A tyrosine stands on a helix lined with leucines and alanines, marking one edge of a binding site on a deazaflavin-dependent nitroreductase from Microbacteriaceae. Beside that helix lie proline-bearing loops and strands, with polar residues further along. Our binder is a helical miniprotein of 91 residues. All structures and binding outcomes here are computer predictions, not measurements.

Target sequence: MNDRPDLPPLLKYGNAAVKLLNRLGVPAGPPRILTVRGRVSGQPRSTPVSIVTLEGARYVVAGRRMEWVKNVRAAGEGEIQRGRRRERVAFTELPEEQRAPVLRAYWHQHSQGRKVAARIFEAGENAGPDDFAAAAPRCAVFQLATINLDS

Starting binder: MESSLSAEDDEDSREALANAVVAAVMYIEARREARRSGGDPDAREQVRYAASDLRDTLLAFDPRFLRRFRRVMRGYPGAGDLLDRVLASLQ

Co-folded model of the target and the binder:
């Protein structure tokens, strides 16, 4: 797979979310959508993600049961789309001992999603940042690196 | 002023709500494509993938947040019937 054609833009999903939230007076920027090939079908599979930034690097975090984790492990690469911006990325999975700082940063950076994330990461209902960090063994954490396709 | 204390209520999970809306639209559109395609196996797999993603997202919502999600989704054409199905499946 040396050429991943631009998948049909999934802008309608992000546009729908922004339009619906803005209509109700809840301002939102475009969501980030990760697209990875499915490990069985080879077809593109998309999911919204939250990106964690820590010391200049970017990460995505998932509970280990989420389907997109299995696809990321198999494919090793994917695409992040925000609005009209597209970025090809490679994934590097962090070993367990390196996950906790990323989970703590997640709690601080994604305060609007803490309740949902706490359930997904199995960190406890009223989880604080230490609880997120303690969930590291039950999570998958991937560092993102931009793939600049040679032109 | 302690700006962090001025928002003493849980700030709505705005990011989580936006992500839930994306997941819901993906599910609705996957269902439509599967019906249009006569149940094509790849389309059915996309429905299962999108349903799993949406279920995982919505299972984390408390009832107040689910009501807010429902209110937002009423604005998406054709969402009503599918939303009721998804919420029933969480029981």
């Amino acid at each position: 797979m040396n050429d991943r054609p631009d998948l049909p833009p999934l802008l309608k999903y992000g546009n729908a979310a922004v339009k619906l939230l803005n209509r109700l007076g809840v301002p939102a920027g475009p969501p980030r959508i990760l697209t990875v090939r499915g490990r069985v079908s080879g077809q593109p599979r998309s999911t919204p993600v939250s990106i964690v930034t820590l010391e200049g690097a970017r990460y995505v975090v998932a509970g280990r049961r989420m389907e997109w984790v299995k696809n990321v492990r198999a494919a090793g690469e994917g695409e992040i789309q925000r609005g009209r911006r597209r970025e090809r990325v490679a994934f590097t999975e962090l070993p367990e001992e390196q996950r906790a700082p990323v989970l703590r940063a997640y709690w601080h950076q994604h305060s609007q999603g803490r309740k949902v994330a706490a359930r997904i990461f199995e960190a406890g209902e009223n989880a604080g940042p230490d609880d997120f960090a303690a969930a590291a063994p039950r999570c998958a954490v991937f560092q993102l690196a931009t793939i600049n396709l040679d032109s | 002023m302690e700006s962090s204390l001025s928002a003493e209520d849980d700030e709505d999970s705005r990011e989580a709500l936006a992500n839930a809306v994306v997941a819901a639209v993906m599910y609705i559109e996957a269902r439509r494509e599967a019906r249009r395609s006569g149940g094509d196996p790849d389309a059915r797999e996309q429905v299962r993938y999108a349903a799993s993603d949406l279920r995982d997202t919505l299972l984390a919502f408390d009832p107040r947040f689910l009501r807010r999600f429902r209110r937002v989704m009423r604005g998406y054409p054709g969402a009503g019937d599918l939303l009721d199905r998804v919420l029933a499946s969480l029981q």

The binder meets the site mainly through its second, third and fourth helices. Each candidate makes a mutation in the baseline, the best design so far, and is compared with it.

Consider V22D. The binder's Val22, on helix 2, rests against the target's Pro31, Ile33 and Pro48. Computed binding drops steeply, and the model finds no reliable pose. The likely cause is that aspartate must give up its water to enter a nonpolar patch that offers its charge no partner.

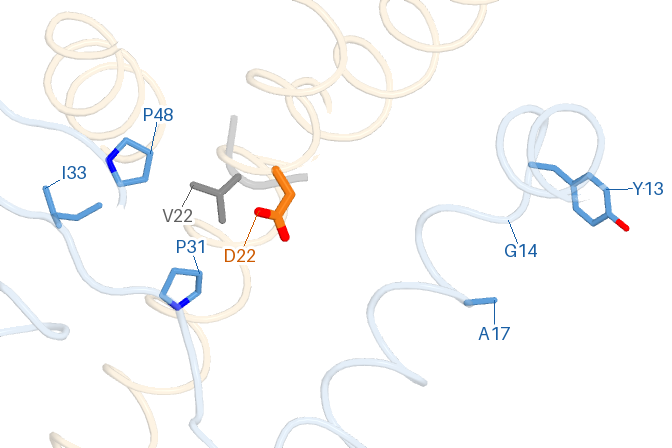
V22D near the target's Pro31, Ile33 and Pro48, with the old side chain gray, the new one orange and target residues blue. Dashes in these pictures mark polar contacts in a single prediction; some don't hold up in repeat predictions, and the text doesn't count them.

D53Y replaces a helix 3 aspartate that hydrogen bonds to the target's Thr47. The candidate scores level with the baseline, so Asp53 stays. The tyrosine leans on the target's Pro48 and Met66, and the binder's Tyr49 reaches target Trp68, but the hydrogen bond goes, as does the binder's Asn19 contact with Pro48. These and other shifts may simply cancel.

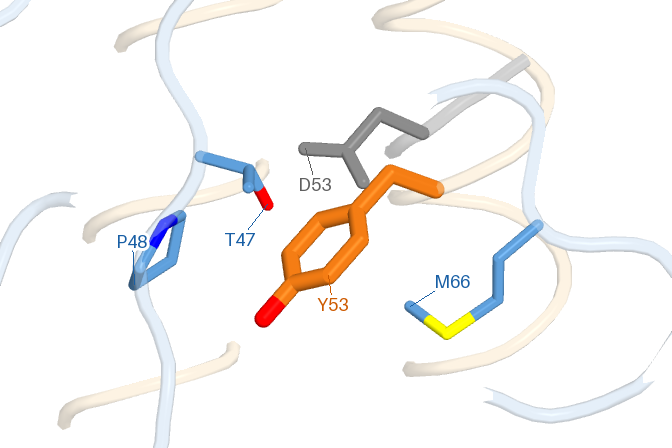
D53Y with the target's Thr47, Pro48 and Met66.

In R14S, the residue replaced is a helix 2 arginine lying against the target's Val26. Computed binding goes up, and this becomes the baseline. Serine only grazes the target's Val26, Pro27 and Gln112, while the binder's Asp42 picks up target Gln43. Perhaps a long, flexible side chain costs more to hold here than its contact repays.

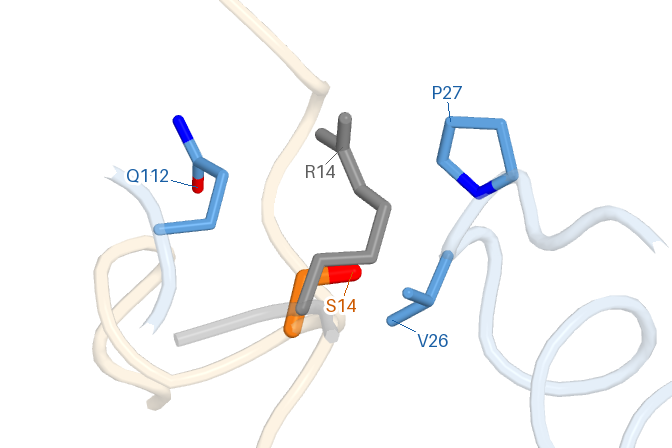
R14S beside the target's Val26, Pro27 and Gln112.

E45D shortens a helix 3 glutamate that just brushes the target's Arg45. By the model, the candidate is more likely to bind, and the mutation is carried forward. Aspartate makes light contact with the target's Ser41 and Arg45, and the binder's Ala23 settles against target Pro48. Keeping the negative charge on a less mobile side chain may help, though such faint contacts explain little.

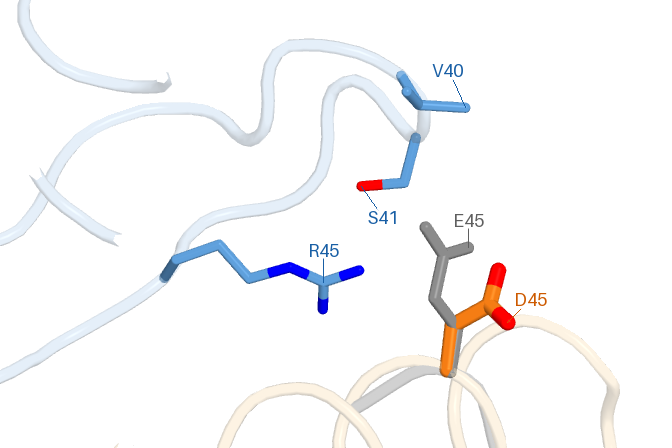
E45D near the target's Val40, Ser41 and Arg45.

N19Q lengthens the helix 2 asparagine that sits on the target's Pro48. It scores below the baseline and is dropped. Glutamine keeps that contact and adds a hydrogen bond to target Ser50, but the binder's Ala23 and Asp42 lose touch with the target's Pro48 and Gln43. The extra length probably disturbs the seating of the binder, so a new hydrogen bond need not be a net gain.

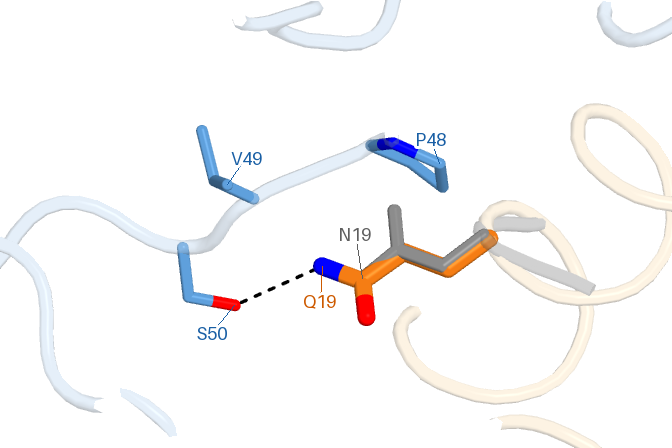
N19Q with the target's Pro48, Val49 and Ser50.

N19T puts threonine in place of that same asparagine on the target's Pro48. The result is far less likely to bind, by the model, and has no dependable pose. Threonine branches next to the backbone and may fit poorly there. With both a longer and a branched replacement falling short, the position seems to need asparagine's particular shape.

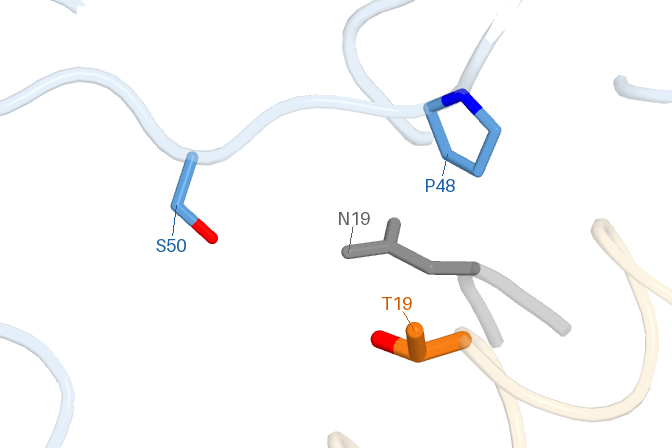
N19T beside the target's Pro48 and Ser50.

Now take L17R, where the binder's helix 2 leucine contacts the target's Leu21. Computed binding goes sharply down, leaving no trustworthy placement. Arginine presumably spoils a hydrophobic pairing by bringing a charged group to the greasy face of the target helix.

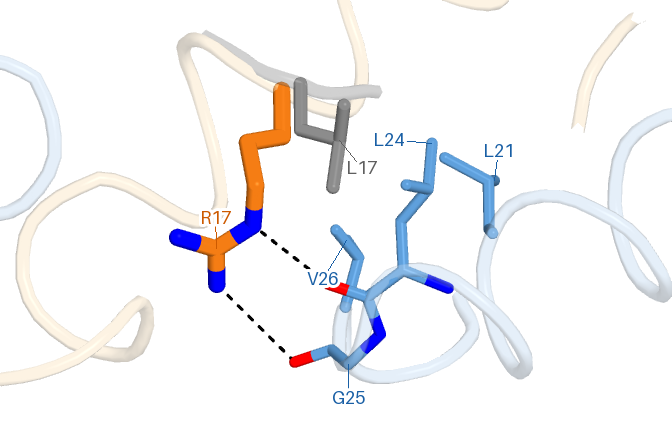
L17R near the target's Leu21, Leu24 and Val26.

V25F enlarges a helix 2 valine that touches the target's Tyr13. The baseline scores above this candidate. Phenylalanine spreads across the target's Tyr13, Ala16 and Ala17, and the binder's Met26 gains target Ile33, but the binder's Tyr76 comes away from target Leu20. The ring may be too bulky to let neighboring helices lie close.

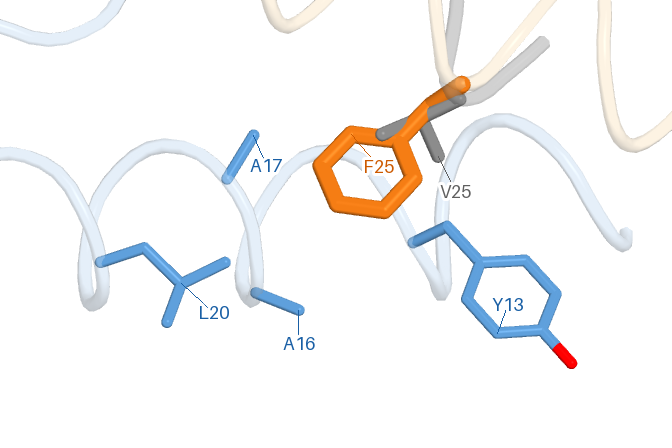
V25F with the target's Tyr13, Ala16, Ala17 and Leu20.

S14Q changes the binder's Ser14, which in the current baseline hydrogen bonds to the target's Gln112. Computed binding falls. Glutamine lies on target Val26 instead, as arginine did, and the binder's Tyr49 loses a hydrogen bond to the backbone of target Ser46. Both long residues trail serine, which suggests that this position suits a small polar side chain.

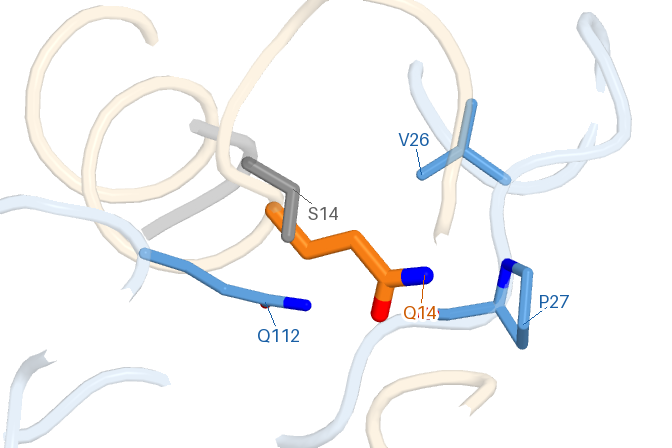
S14Q beside the target's Val26, Pro27 and Gln112.

E15L acts on a helix 2 glutamate that hydrogen bonds to the target's Ser50 and His110, nestles against His110 and Gln112, and makes a backbone hydrogen bond with Gln112. This candidate scores far below the baseline, and the model cannot place it with confidence. Leucine's side chain forms no hydrogen bonds, so the mutation probably removes a polar anchor.

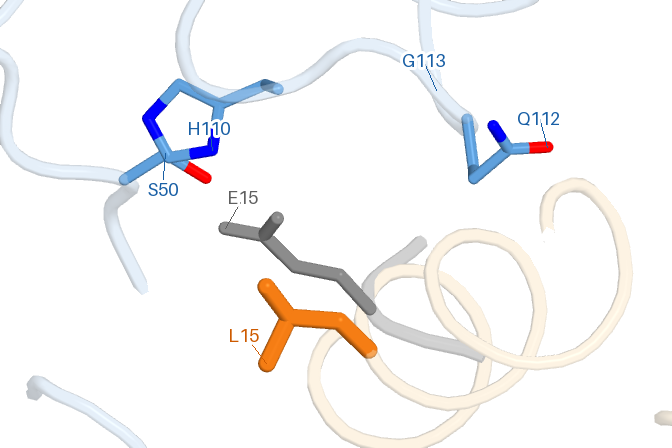
E15L with the target's Ser50, His110 and Gln112.

With E29Y, a tyrosine replaces the helix 2 glutamate resting on the target's Tyr13. The model rates it less likely to bind. The new ring also lies on Tyr13 and gains nothing further, so the contacts do not explain the decline. Losing a negative charge near the target's Lys12 is one possibility.

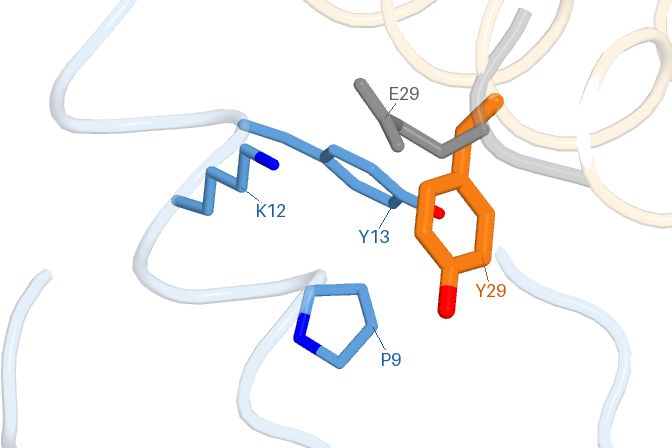
E29Y near the target's Pro9, Lys12 and Tyr13.

V72R moves to helix 4, where the binder's valine sits among the target's Leu20, Leu21 and Leu24. Computed binding plunges, and no credible pose emerges. A large, charged side chain is probably hard to accommodate among leucines, and the target's nearby Arg23 could repel it as well.

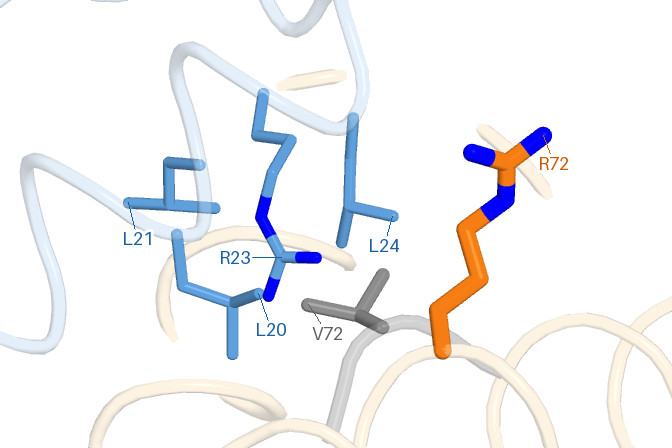
V72R with the target's Leu20, Leu21, Arg23 and Leu24.

A18L enlarges a helix 2 alanine that only skims the target's Ala17 and Leu21. The candidate scores above the baseline and takes its place. Leucine fits against the target's Ala17, Val18, Leu21, Ala28 and Pro31, while the binder's Val21 gains target Leu21 and its Asp53 presses onto target Thr47. It appears to fill a nonpolar hollow that alanine left vacant. Compare V25F, where bulk was added to a residue already in firm contact.

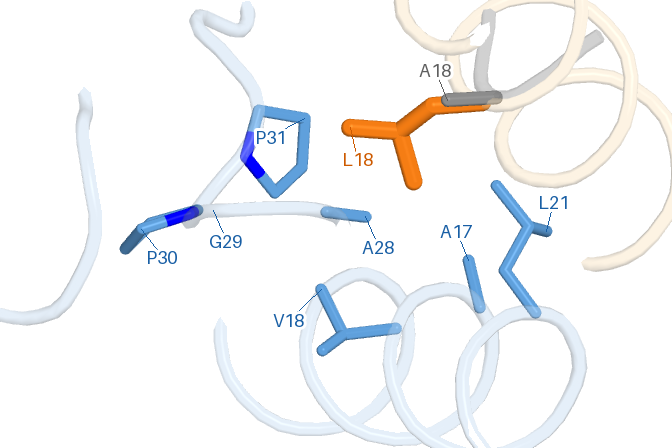
A18L among the target's Ala17, Val18, Leu21, Ala28 and Pro31.

E11H alters a glutamate in the binder loop before helix 2, in glancing contact with the target's Gln112. Computed binding holds steady, and the baseline stands. Histidine rests on target Pro27, the binder's Glu15 forms a salt bridge with target Arg32, and the backbone of binder Gly75 hydrogen bonds to target Arg23. The binder's Asp53 loses its packing on target Thr47, which may offset those gains.

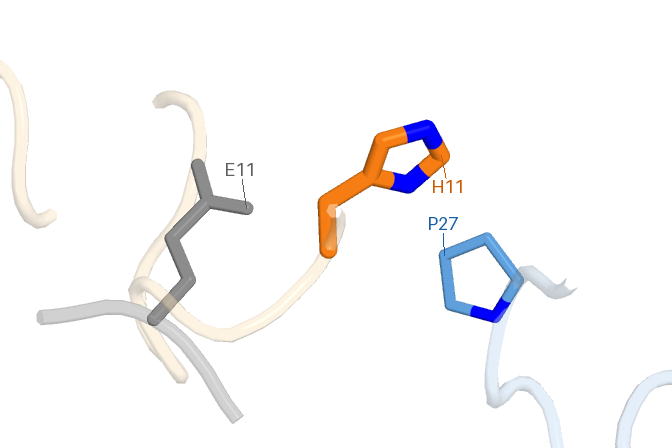
E11H near the target's Pro27, with the old binder laid onto the new pose.

E11L swaps the same glutamate, at the fringe of the target's Gln112, for leucine. It scores about even with the baseline and is not kept. Leucine finds no lasting contact, while the binder's Glu15 again pairs with target Arg32 and its Asp53 again loosens from target Thr47. Such different side chains faring alike suggests that the position contributes little.

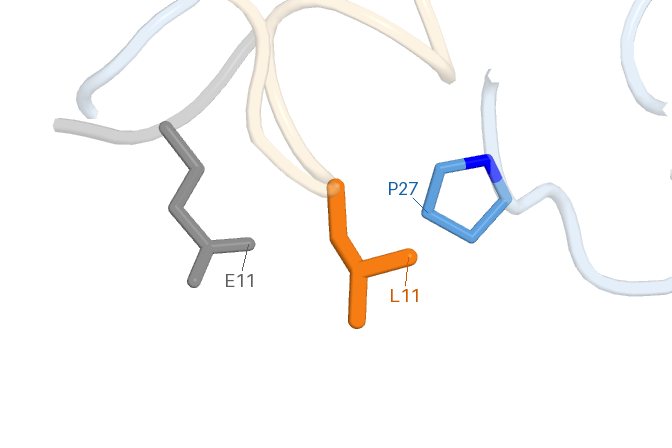
E11L near the target's Pro27, with the old binder laid onto the new pose.

R68S trims a helix 4 arginine that scarcely reaches the target's Val26. By the model, binding is about as likely as before, so the baseline is unchanged. Serine has no persistent target contact, and the binder's Asp53 no longer packs against target Thr47. The arginine was probably too peripheral to matter much.

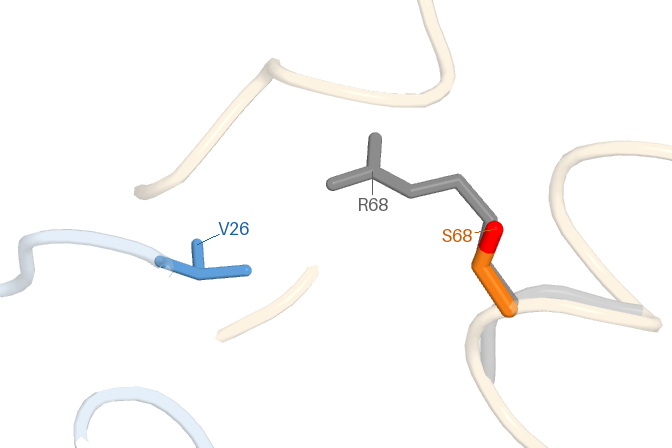
R68S beside the target's Val26.

The best design overall is R14S+A18L+E45D. Its computed binding is far above that of the starting binder, and the model is confident of its interface, in which the binder's Asp45 forms a salt bridge with the target's Arg45.

Final binder: MESSLSAEDDEDSSEALLNAVVAAVMYIEARREARRSGGDPDARDQVRYAASDLRDTLLAFDPRFLRRFRRVMRGYPGAGDLLDRVLASLQ

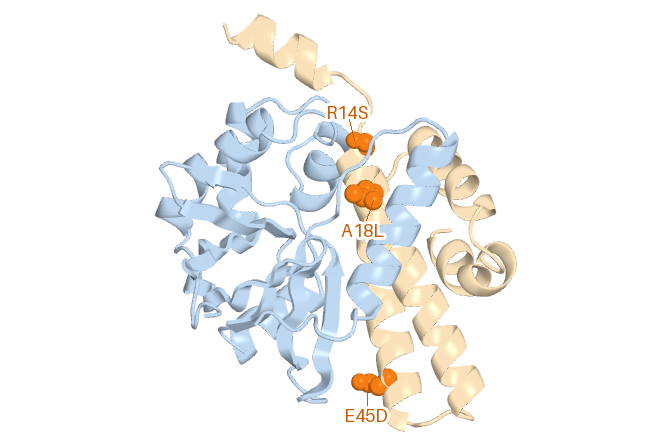
The final complex, with the target pale blue, the binder pale orange and side chains that differ from the start as orange spheres.

What does this target want? The predictions favor a closely fitted hydrophobic core. On the binder, that means leucine at 17 beside the target's Leu21, leucine at 18 in the hollow between its Ala17 and Pro31, valine at 22 against its Pro31, Ile33 and Pro48, and valine at 72 on its leucine-rich helix. Against the target's Tyr13, they favor keeping valine at 25 and glutamate at 29.

Around that core, the predictions favor specific polar residues: glutamate at 15 for the target's Ser50 and His110, asparagine at 19 on its Pro48, a small serine at 14, and aspartate at 45 facing its Arg45. Binder positions 11, 53 and 68 tolerate the replacements tried, without predicted benefit. The things to avoid are charge at 17, 22 or 72, loss of hydrogen bonding at 15, a longer or branched residue at 19, long side chains at 14, and aromatic bulk at 25 or 29.